Biochemist: The target is a Transposase DDE domain-containing protein from Photobacterium.

Its sequence is: MKQAASCYQAFFSAEDRFLNPHIVPGFEPDVIVDFIQSGLTLAGCYQSGTQMPNPLLQELFLRRVFFNLLQAINHRGHSRIFRRVCWDYLHCPLLALKKFYGNSEDGRRRFQRLQREIRQVQHSSGF

The starting antibody Fv, numbered sequentially along each chain, is: VH: QVQLVQSGAEVKKPGSSVKVSCKASGYSFDLLVIHWVRQAPGQGLEWMGWIAPGLDKTQYNEKFKGRVTITADKSTSTAYMELSSLRSEDTAVYYCARKFNSTEYWGQGTTVTVSS VL: DIQMTQSPSSLSASVGDRVTITCKASQNIRKQVAWYQQKPGKAPKSLISSASLLHSGVPSRFSGSGSGTDFTLTISSLQPEDFATYFCQQDYSRPYTFGQGTKVEIK

The predicted pose of the binder on its target:
């Protein structure tokens, strides 16, 4: 309970920085990395074998990281280097979602939908 | 659990170089951002630069321009900081550190002594 | 470069005292402040990030507050293990800079 509360605060703080980046000279990689890692950590609080297993919340936060990255990649208001770094890190939540969905027919089908989302963004963004 | 283990203490002469290693374990090296920070005896902390191995990108504190090189070897999950043209004022403990909102890991520190 | 100015530079306190350390940034840095504790001969230990987010495993007697330029670290009831040097750091803009430190000593 208290550990999950600190994970939520860390994630929401990192997400706020990610969605509202200040653009100063140079690039700040911690903005993107902190968002991904805090989100994966929060999802991990709900993994099977923990004190509070909850596959719906685990999936929710894994997908929130993944789709926030996809949205940033496709957002023309971001610089090209910011969008490219989001693209280069997209595999982090993607691999976590692959592990989460597993090898069942339904799990493979859900993962294939994520792969289609990536291809659509790749086409529209030019990456 | 991320753990950062640094190479051992070094004694160097002025004008030479030092290369400190920082081995990361317990997490994906590609996602890490590793910062280098030093602390001279009795002084505060000074940020030297960072490396993001997954991006093959680095940034340096301008104070060290031309003297510091930060690299990484993904196959061994190890970051390196090399400081050249050493001076006595470079005598310090050198730390690698990972920044993360609710968690952060520091290496144990590497003492570098520059003396004639 | 963004300057981080801590006060006081040192203080003497007794176990059970409330201790307040302040850090002032030379420009608006939103909430991008971290606080560290360092004991002699050891690496710094993270206490707080983003001005107020307590690091995992840090006792709840530690708290942080502030935004913009003025930031505060508070220890509500000082314990024997809290005698150390405390640093603030900004991670808003490169070069990332630290305050000069505040040494908390036993009275």
């Amino acid at each position: 309970m208290k550990q999950a509360a600190s994970c939520y605060q860390a994630f929401f703080s990192a997400e706020d920085r990610f969605l509202n980046p200040h653009i100063v000279p140079g690039f700040e990689p911690d903005v993107i990395v902190d968002f991904i890692q805090s989100g994966l950590t929060l999802a991990g609080c709900y993994q099977s074998g923990t004190q509070m297993p909850n596959p719906l919340l685990q999936e929710l936060f894994l997908r929130r990281v993944f789709f926030n990255l996809l949205q940033a990649i496709n957002h023309r208001g971001h610089s090209r280097i910011f969008r490219r770094v989001c693209w280069d890190y997209l595999h982090c939540p993607l691999l976590a979602l692959k592990k989460f969905y597993g090898n069942s027919e339904d799990g493979r089908r859900r993962f294939q939908r994520l792969q289609r989302e990536i291809r659509q963004v790749q086409h529209s963004s030019g990456f | 659990q991320v753990q950062l283990v640094q190479s051992g203490a070094e004694v160097k002469k002025p004008g030479s170089s030092v290369k400190v290693s920082c081995k990361a374990s317990g997490y994906s090296f590609d996602l890490l951002v590793i910062h280098w920070v030093r602390q001279a005896p009795g002084q505060g902390l000074e940020w030297m630069g960072w490396i993001a191995p997954g991006l093959d990108k680095t940034q340096y504190n301008e104070k060290f321009k031309g003297r510091v090189t930060i690299t990484a070897d993904k196959s061994t999950s190890t970051a390196y900081m090399e400081l050249s043209s050493l001076r006595s004022e470079d005598t310090a403990v050198y730390y690698c550190a990972r920044k993360f909102n609710s968690t952060e890991y520091w290496g144990q520190g590497t003492t570098v002594t520059v003396s004639s | 470069d963004i300057q981080m100015t801590q006060s006081p530079s040192s203080l003497s306190a007794s176990v059970g005292d409330r201790v307040t350390i302040t850090c002032k940034a030379s420009q608006n840095i939103r909430k991008q402040v971290a606080w560290y504790q360092q004991k002699p001969g050891k690496a710094p230990k993270s206490l707080i990030s983003s001005a107020s987010l307590l690091h995992s495993g840090v006792p709840s007697r530690f708290s942080g507050s502030g935004s913009g330029t003025d930031f505060t670290l508070t220890i509500s009831s000082l314990q024997p293990e809290d005698f150390a040097t405390y640093f603030c750091q900004q991670d808003y803009s490169r070069p990332y800079t630290f305050g000069q430190g505040t040494k908390v000593e036993i009275k």

Structural biologist: Every structure and binding outcome here comes from computation rather than experiment.

Biochemist: In the first round, does binding get worse or better with V to A at heavy position 33 and R to Y at light position 30?

Structural biologist: Far worse, by prediction. In the parent, heavy V33 rests against target P29 and V33, while light R30 hydrogen-bonds to the backbone of target N20. The variant has no reliable pose. Alanine may leave that nonpolar patch underfilled, but either mutation could be responsible.

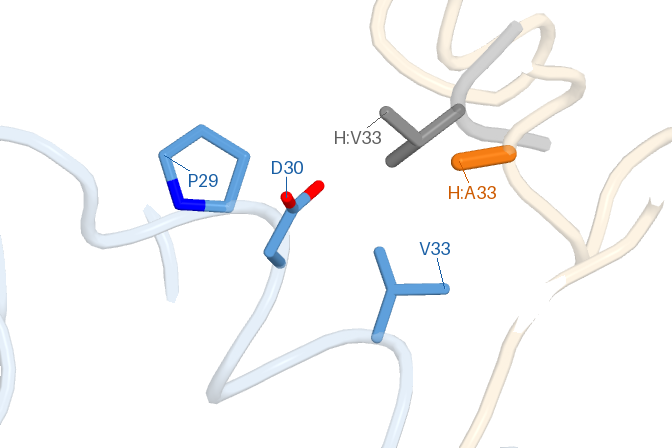
V to A at heavy position 33 near target P29, D30 and V33, with the old side chain gray, the new orange and target residues blue. Dashes in these pictures mark polar contacts in a single prediction; the text goes by what most predictions agree on, which may be fewer bonds.

Biochemist: Could R to Y at light position 94 weaken the interaction?

Structural biologist: Yes, it is predicted to. Light R94 lies against target G26, forms a salt bridge with target E28 and hydrogen-bonds to the backbone of target F27. A rigid, neutral ring may fit that loop poorly, though the variant's placement is uncertain.

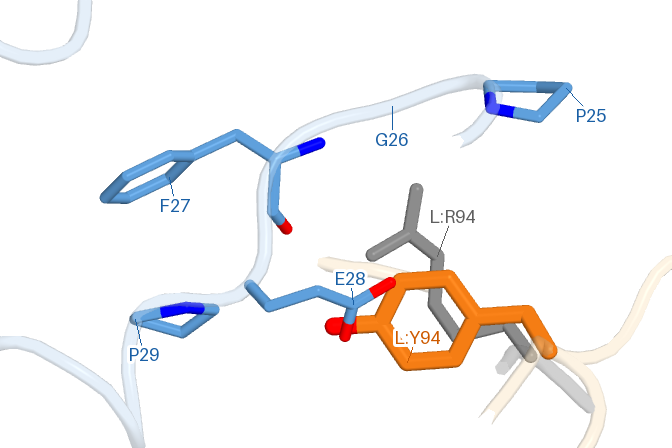
R to Y at light position 94, overlaid on the parent's pose, beside target P25 through P29.

Biochemist: Will Y to D at heavy position 27 and L to F at light position 53 let the binder engage more strongly?

Structural biologist: No, less strongly, as modelled. Heavy Y27 packs against target Q37, and light L53 against target Q9. Aspartate offers less packing surface and phenylalanine needs more room, but without a dependable pose neither explanation is established.

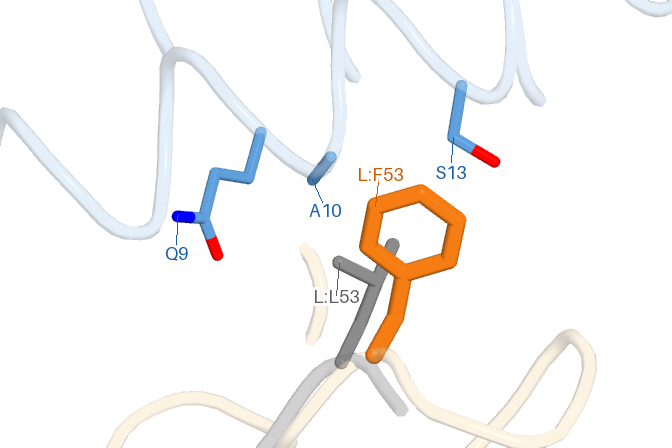
L to F at light position 53, overlaid on the parent's pose, near target Q9, A10 and S13.

Biochemist: Is binding worse or better with R to H at light position 30 and R to N at light position 94?

Structural biologist: Predicted binding is worse. These shorter side chains may not reach target N20 and E28 as the arginines do, although their own contacts remain unresolved.

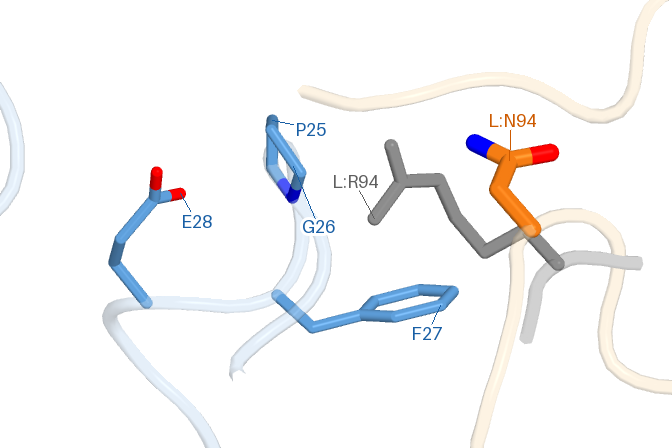
R to N at light position 94, beside target P25 through E28.

Biochemist: Could L to R at heavy position 31 and R to I at light position 30 weaken the interaction?

Structural biologist: Yes, weakening is expected. Heavy L31 nestles among target V33, I36, Q37, Y89 and C92, a largely hydrophobic patch that probably disfavors a charge. Isoleucine also lacks a side-chain donor for target N20. No trustworthy pose emerges, and the effects cannot be separated.

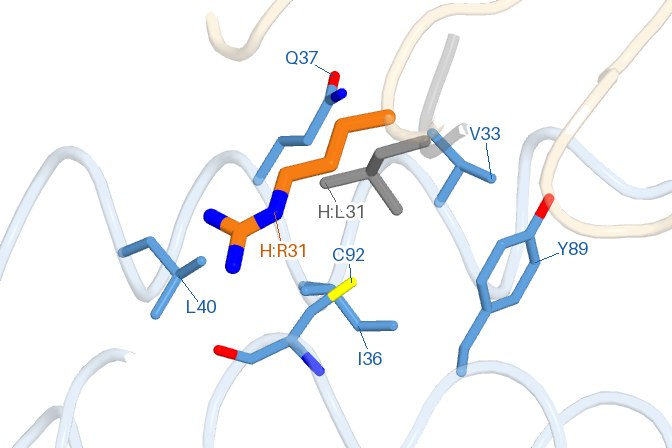
L to R at heavy position 31, overlaid on the parent's pose, among target V33, I36, Q37, L40, Y89 and C92.

Biochemist: Will D to E at light position 91 strengthen engagement?

Structural biologist: No, computed binding weakens. Light D91 only grazes target R17. Glutamate keeps the charge, so its extra length may be the problem, but the variant cannot be placed with confidence.

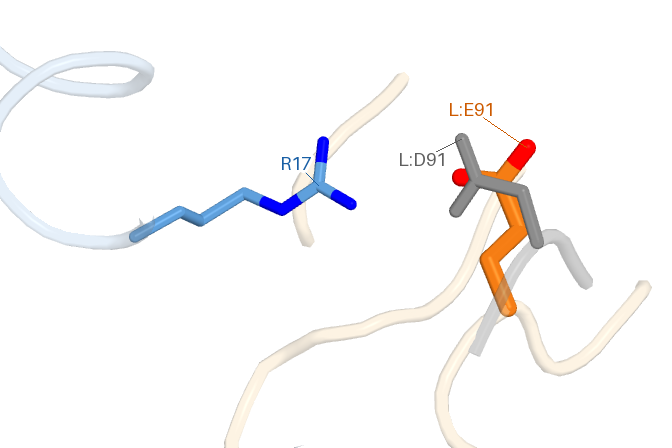
D to E at light position 91, near target R17.

Biochemist: Does Y to Q at light position 92 make binding worse or better?

Structural biologist: Worse, in the prediction, so the starting design remains the parent. Light Y92 merely brushes target H22 and E28, and glutamine's position is uncertain, so the contacts do not explain this loss.

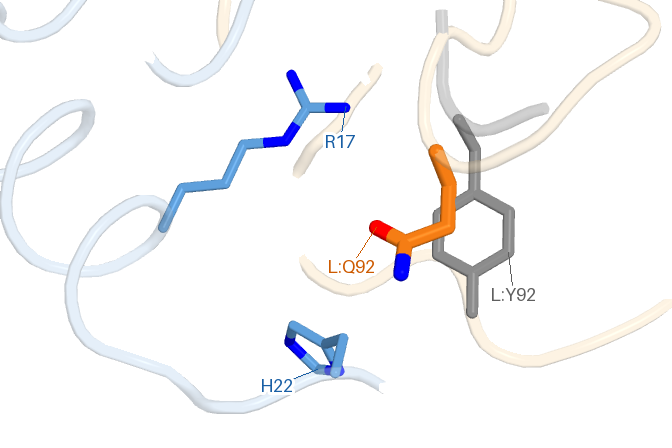
Y to Q at light position 92, near target R17 and H22.

Biochemist: Could W to I at heavy position 50 and S to G at heavy position 102 weaken the interaction?

Structural biologist: Unlikely; predicted binding is far stronger, and this becomes the parent. Heavy W50 packs against target P29, whereas I50 meets target D30. Heavy position 102 skims target A10 before and after, and now target D34 too. Heavy A52 and K57 gain packing against target P29, and heavy L55 against target D88, although hydrogen bonds to target A10, F27 and E28 disappear. Removing the bulky ring may let the heavy CDR2 loop settle closer, but glycine could also contribute.

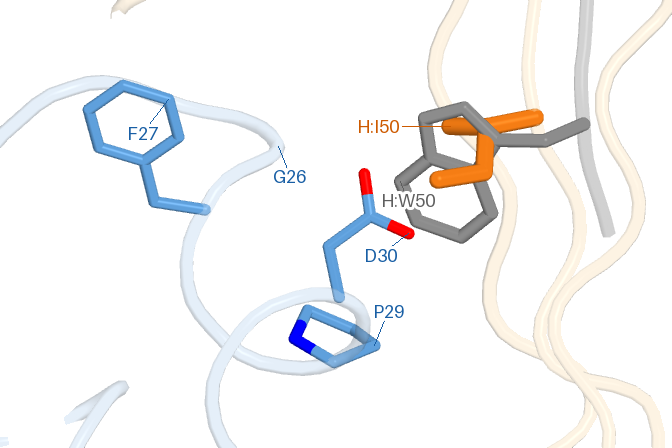
W to I at heavy position 50, near target G26, F27, P29 and D30.

Biochemist: Will R to S at light position 30 let the binder engage more strongly?

Structural biologist: Yes, more strongly, as modelled, and it carries forward. In this parent, light R30 hardly reaches target D16, and serine makes no lasting contact. Light R94 gains a salt bridge with target D30, so the benefit may be indirect.

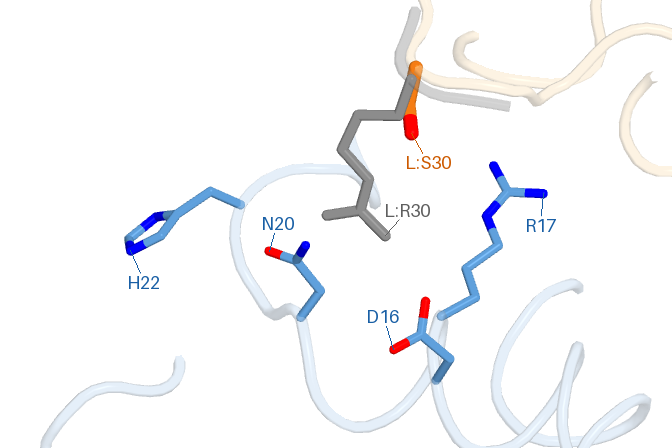
R to S at light position 30, near target D16, R17, N20 and H22.

Biochemist: Is binding worse or better with V to S at heavy position 33 and L to F at heavy position 55?

Structural biologist: Much worse, by prediction, with no settled pose. Heavy V33 covers target P29 and V33, and heavy L55 fits against target V85, D88 and Y89. Serine may sacrifice nonpolar packing, or phenylalanine may crowd the helix.

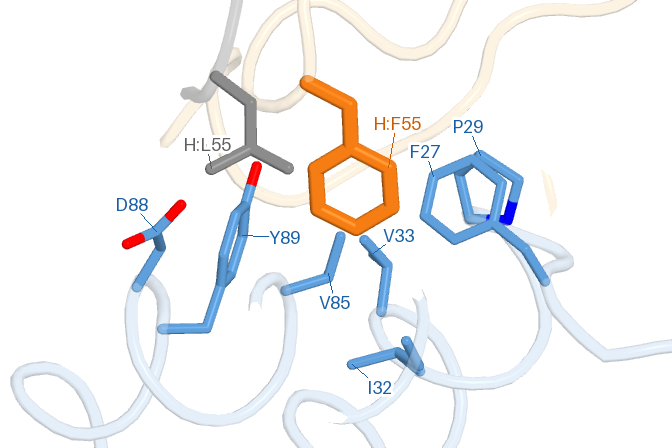
L to F at heavy position 55, with target residues including V85, D88 and Y89.

Biochemist: Could F to L at heavy position 100 weaken the interaction?

Structural biologist: Yes, that is the prediction. Both side chains touch target Q37, but heavy N101 loses its backbone hydrogen bond there. Target D30 loses its salt bridge with light R94 and sits near the similarly charged light D91. These changes apparently outweigh extra packing by heavy V33.

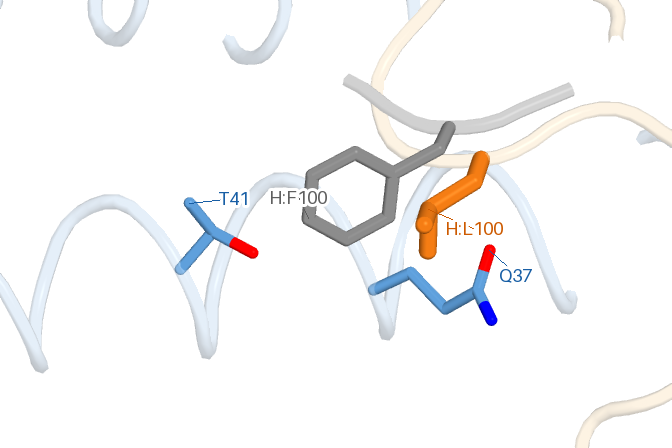
F to L at heavy position 100, near target Q37 and T41.

Biochemist: Will I to W at heavy position 50 and R to S at light position 94 strengthen engagement?

Structural biologist: No, computed binding is far weaker. Heavy position 50 trades target F27 for P29, while heavy A52 and K57 lose their packing in that region. Light S94 scarcely reaches target F27 and loses the salt bridge to target D30, though heavy H35 gains a hydrogen bond there. Tryptophan may again hold the heavy loop away, but this round does not isolate it.

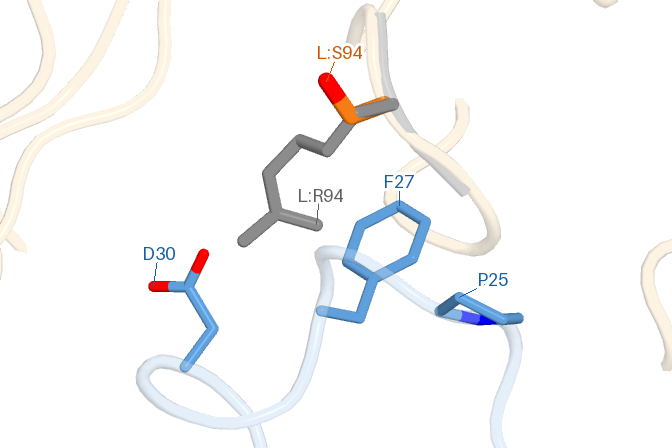
R to S at light position 94, near target P25, F27 and D30.

Biochemist: Does L to S at heavy position 32 make binding worse or better?

Structural biologist: Better, by prediction, giving a new parent. Leucine grazes target V33, and serine grazes target V33 and Y89. Neighboring heavy V33 gains packing against target F27, while light R94 loses its salt bridge. These contacts do not clearly explain the gain.

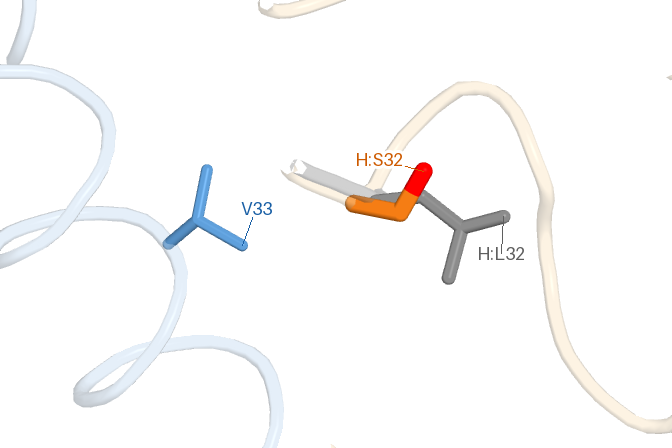
L to S at heavy position 32, near target V33.

Biochemist: Could G to K at heavy position 54 and R to V at light position 94 weaken the interaction?

Structural biologist: Unlikely; it is expected to strengthen, and both mutations stay. Heavy G54 has no persistent contact, whereas lysine's long chain lies against target Y89 and H91. Light V94 keeps arginine's contact with target G26 but not F27. Heavy I50 gains target D30, and heavy V33 loses target F27. Lysine's reach plausibly helps, though neither mutation appears alone.

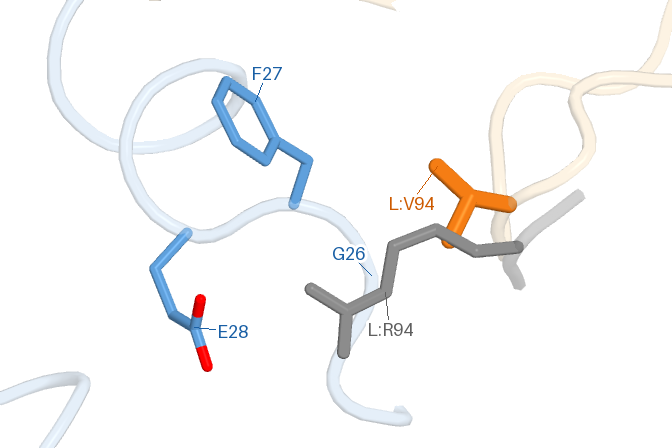
R to V at light position 94, beside target G26, F27 and E28.

Biochemist: Which design is best overall?

Structural biologist: That one, with a confidently modelled interface and far better predicted binding than the start. It carries heavy S32, I50, K54 and G102, plus light S30 and V94.

Its sequence is: VH: QVQLVQSGAEVKKPGSSVKVSCKASGYSFDLSVIHWVRQAPGQGLEWMGIIAPKLDKTQYNEKFKGRVTITADKSTSTAYMELSSLRSEDTAVYYCARKFNGTEYWGQGTTVTVSS VL: DIQMTQSPSSLSASVGDRVTITCKASQNISKQVAWYQQKPGKAPKSLISSASLLHSGVPSRFSGSGSGTDFTLTISSLQPEDFATYFCQQDYSVPYTFGQGTKVEIK

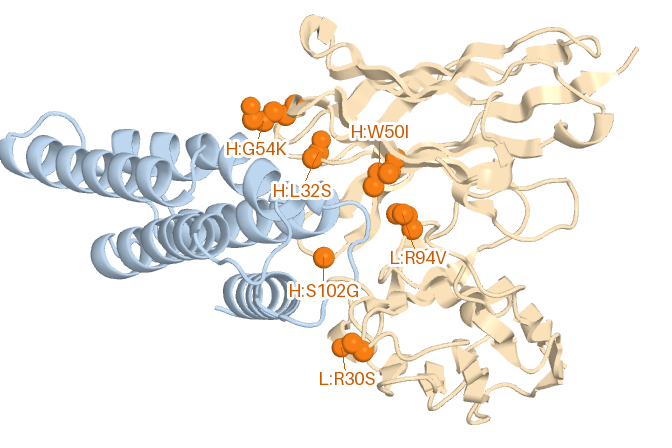
The final complex, with the target pale blue, the binder pale orange and side chains differing from the start as orange spheres.

Biochemist: What does this target want from a binder?

Structural biologist: The predictions favor aliphatic side chains at the core: heavy L31 and L55 around target Y89, and heavy V33 and I50 around target F27, P29 and D30. Heavy K54 extends that packing, while aromatic heavy Y27 and F100 and hydrogen-bonding heavy N101 meet target Q37. Charges pair heavy K99 with target D34 and light D91 with target R17. Light position 30 favors serine over arginine, and light position 94 ultimately needs no charge.

The predictions disfavor leucine at heavy position 100 and, in the starting design, light E91, Q92 and Y94. Paired mutations argue more tentatively against charging heavy position 31, shrinking heavy position 33 or placing large rings at heavy positions 50 and 55.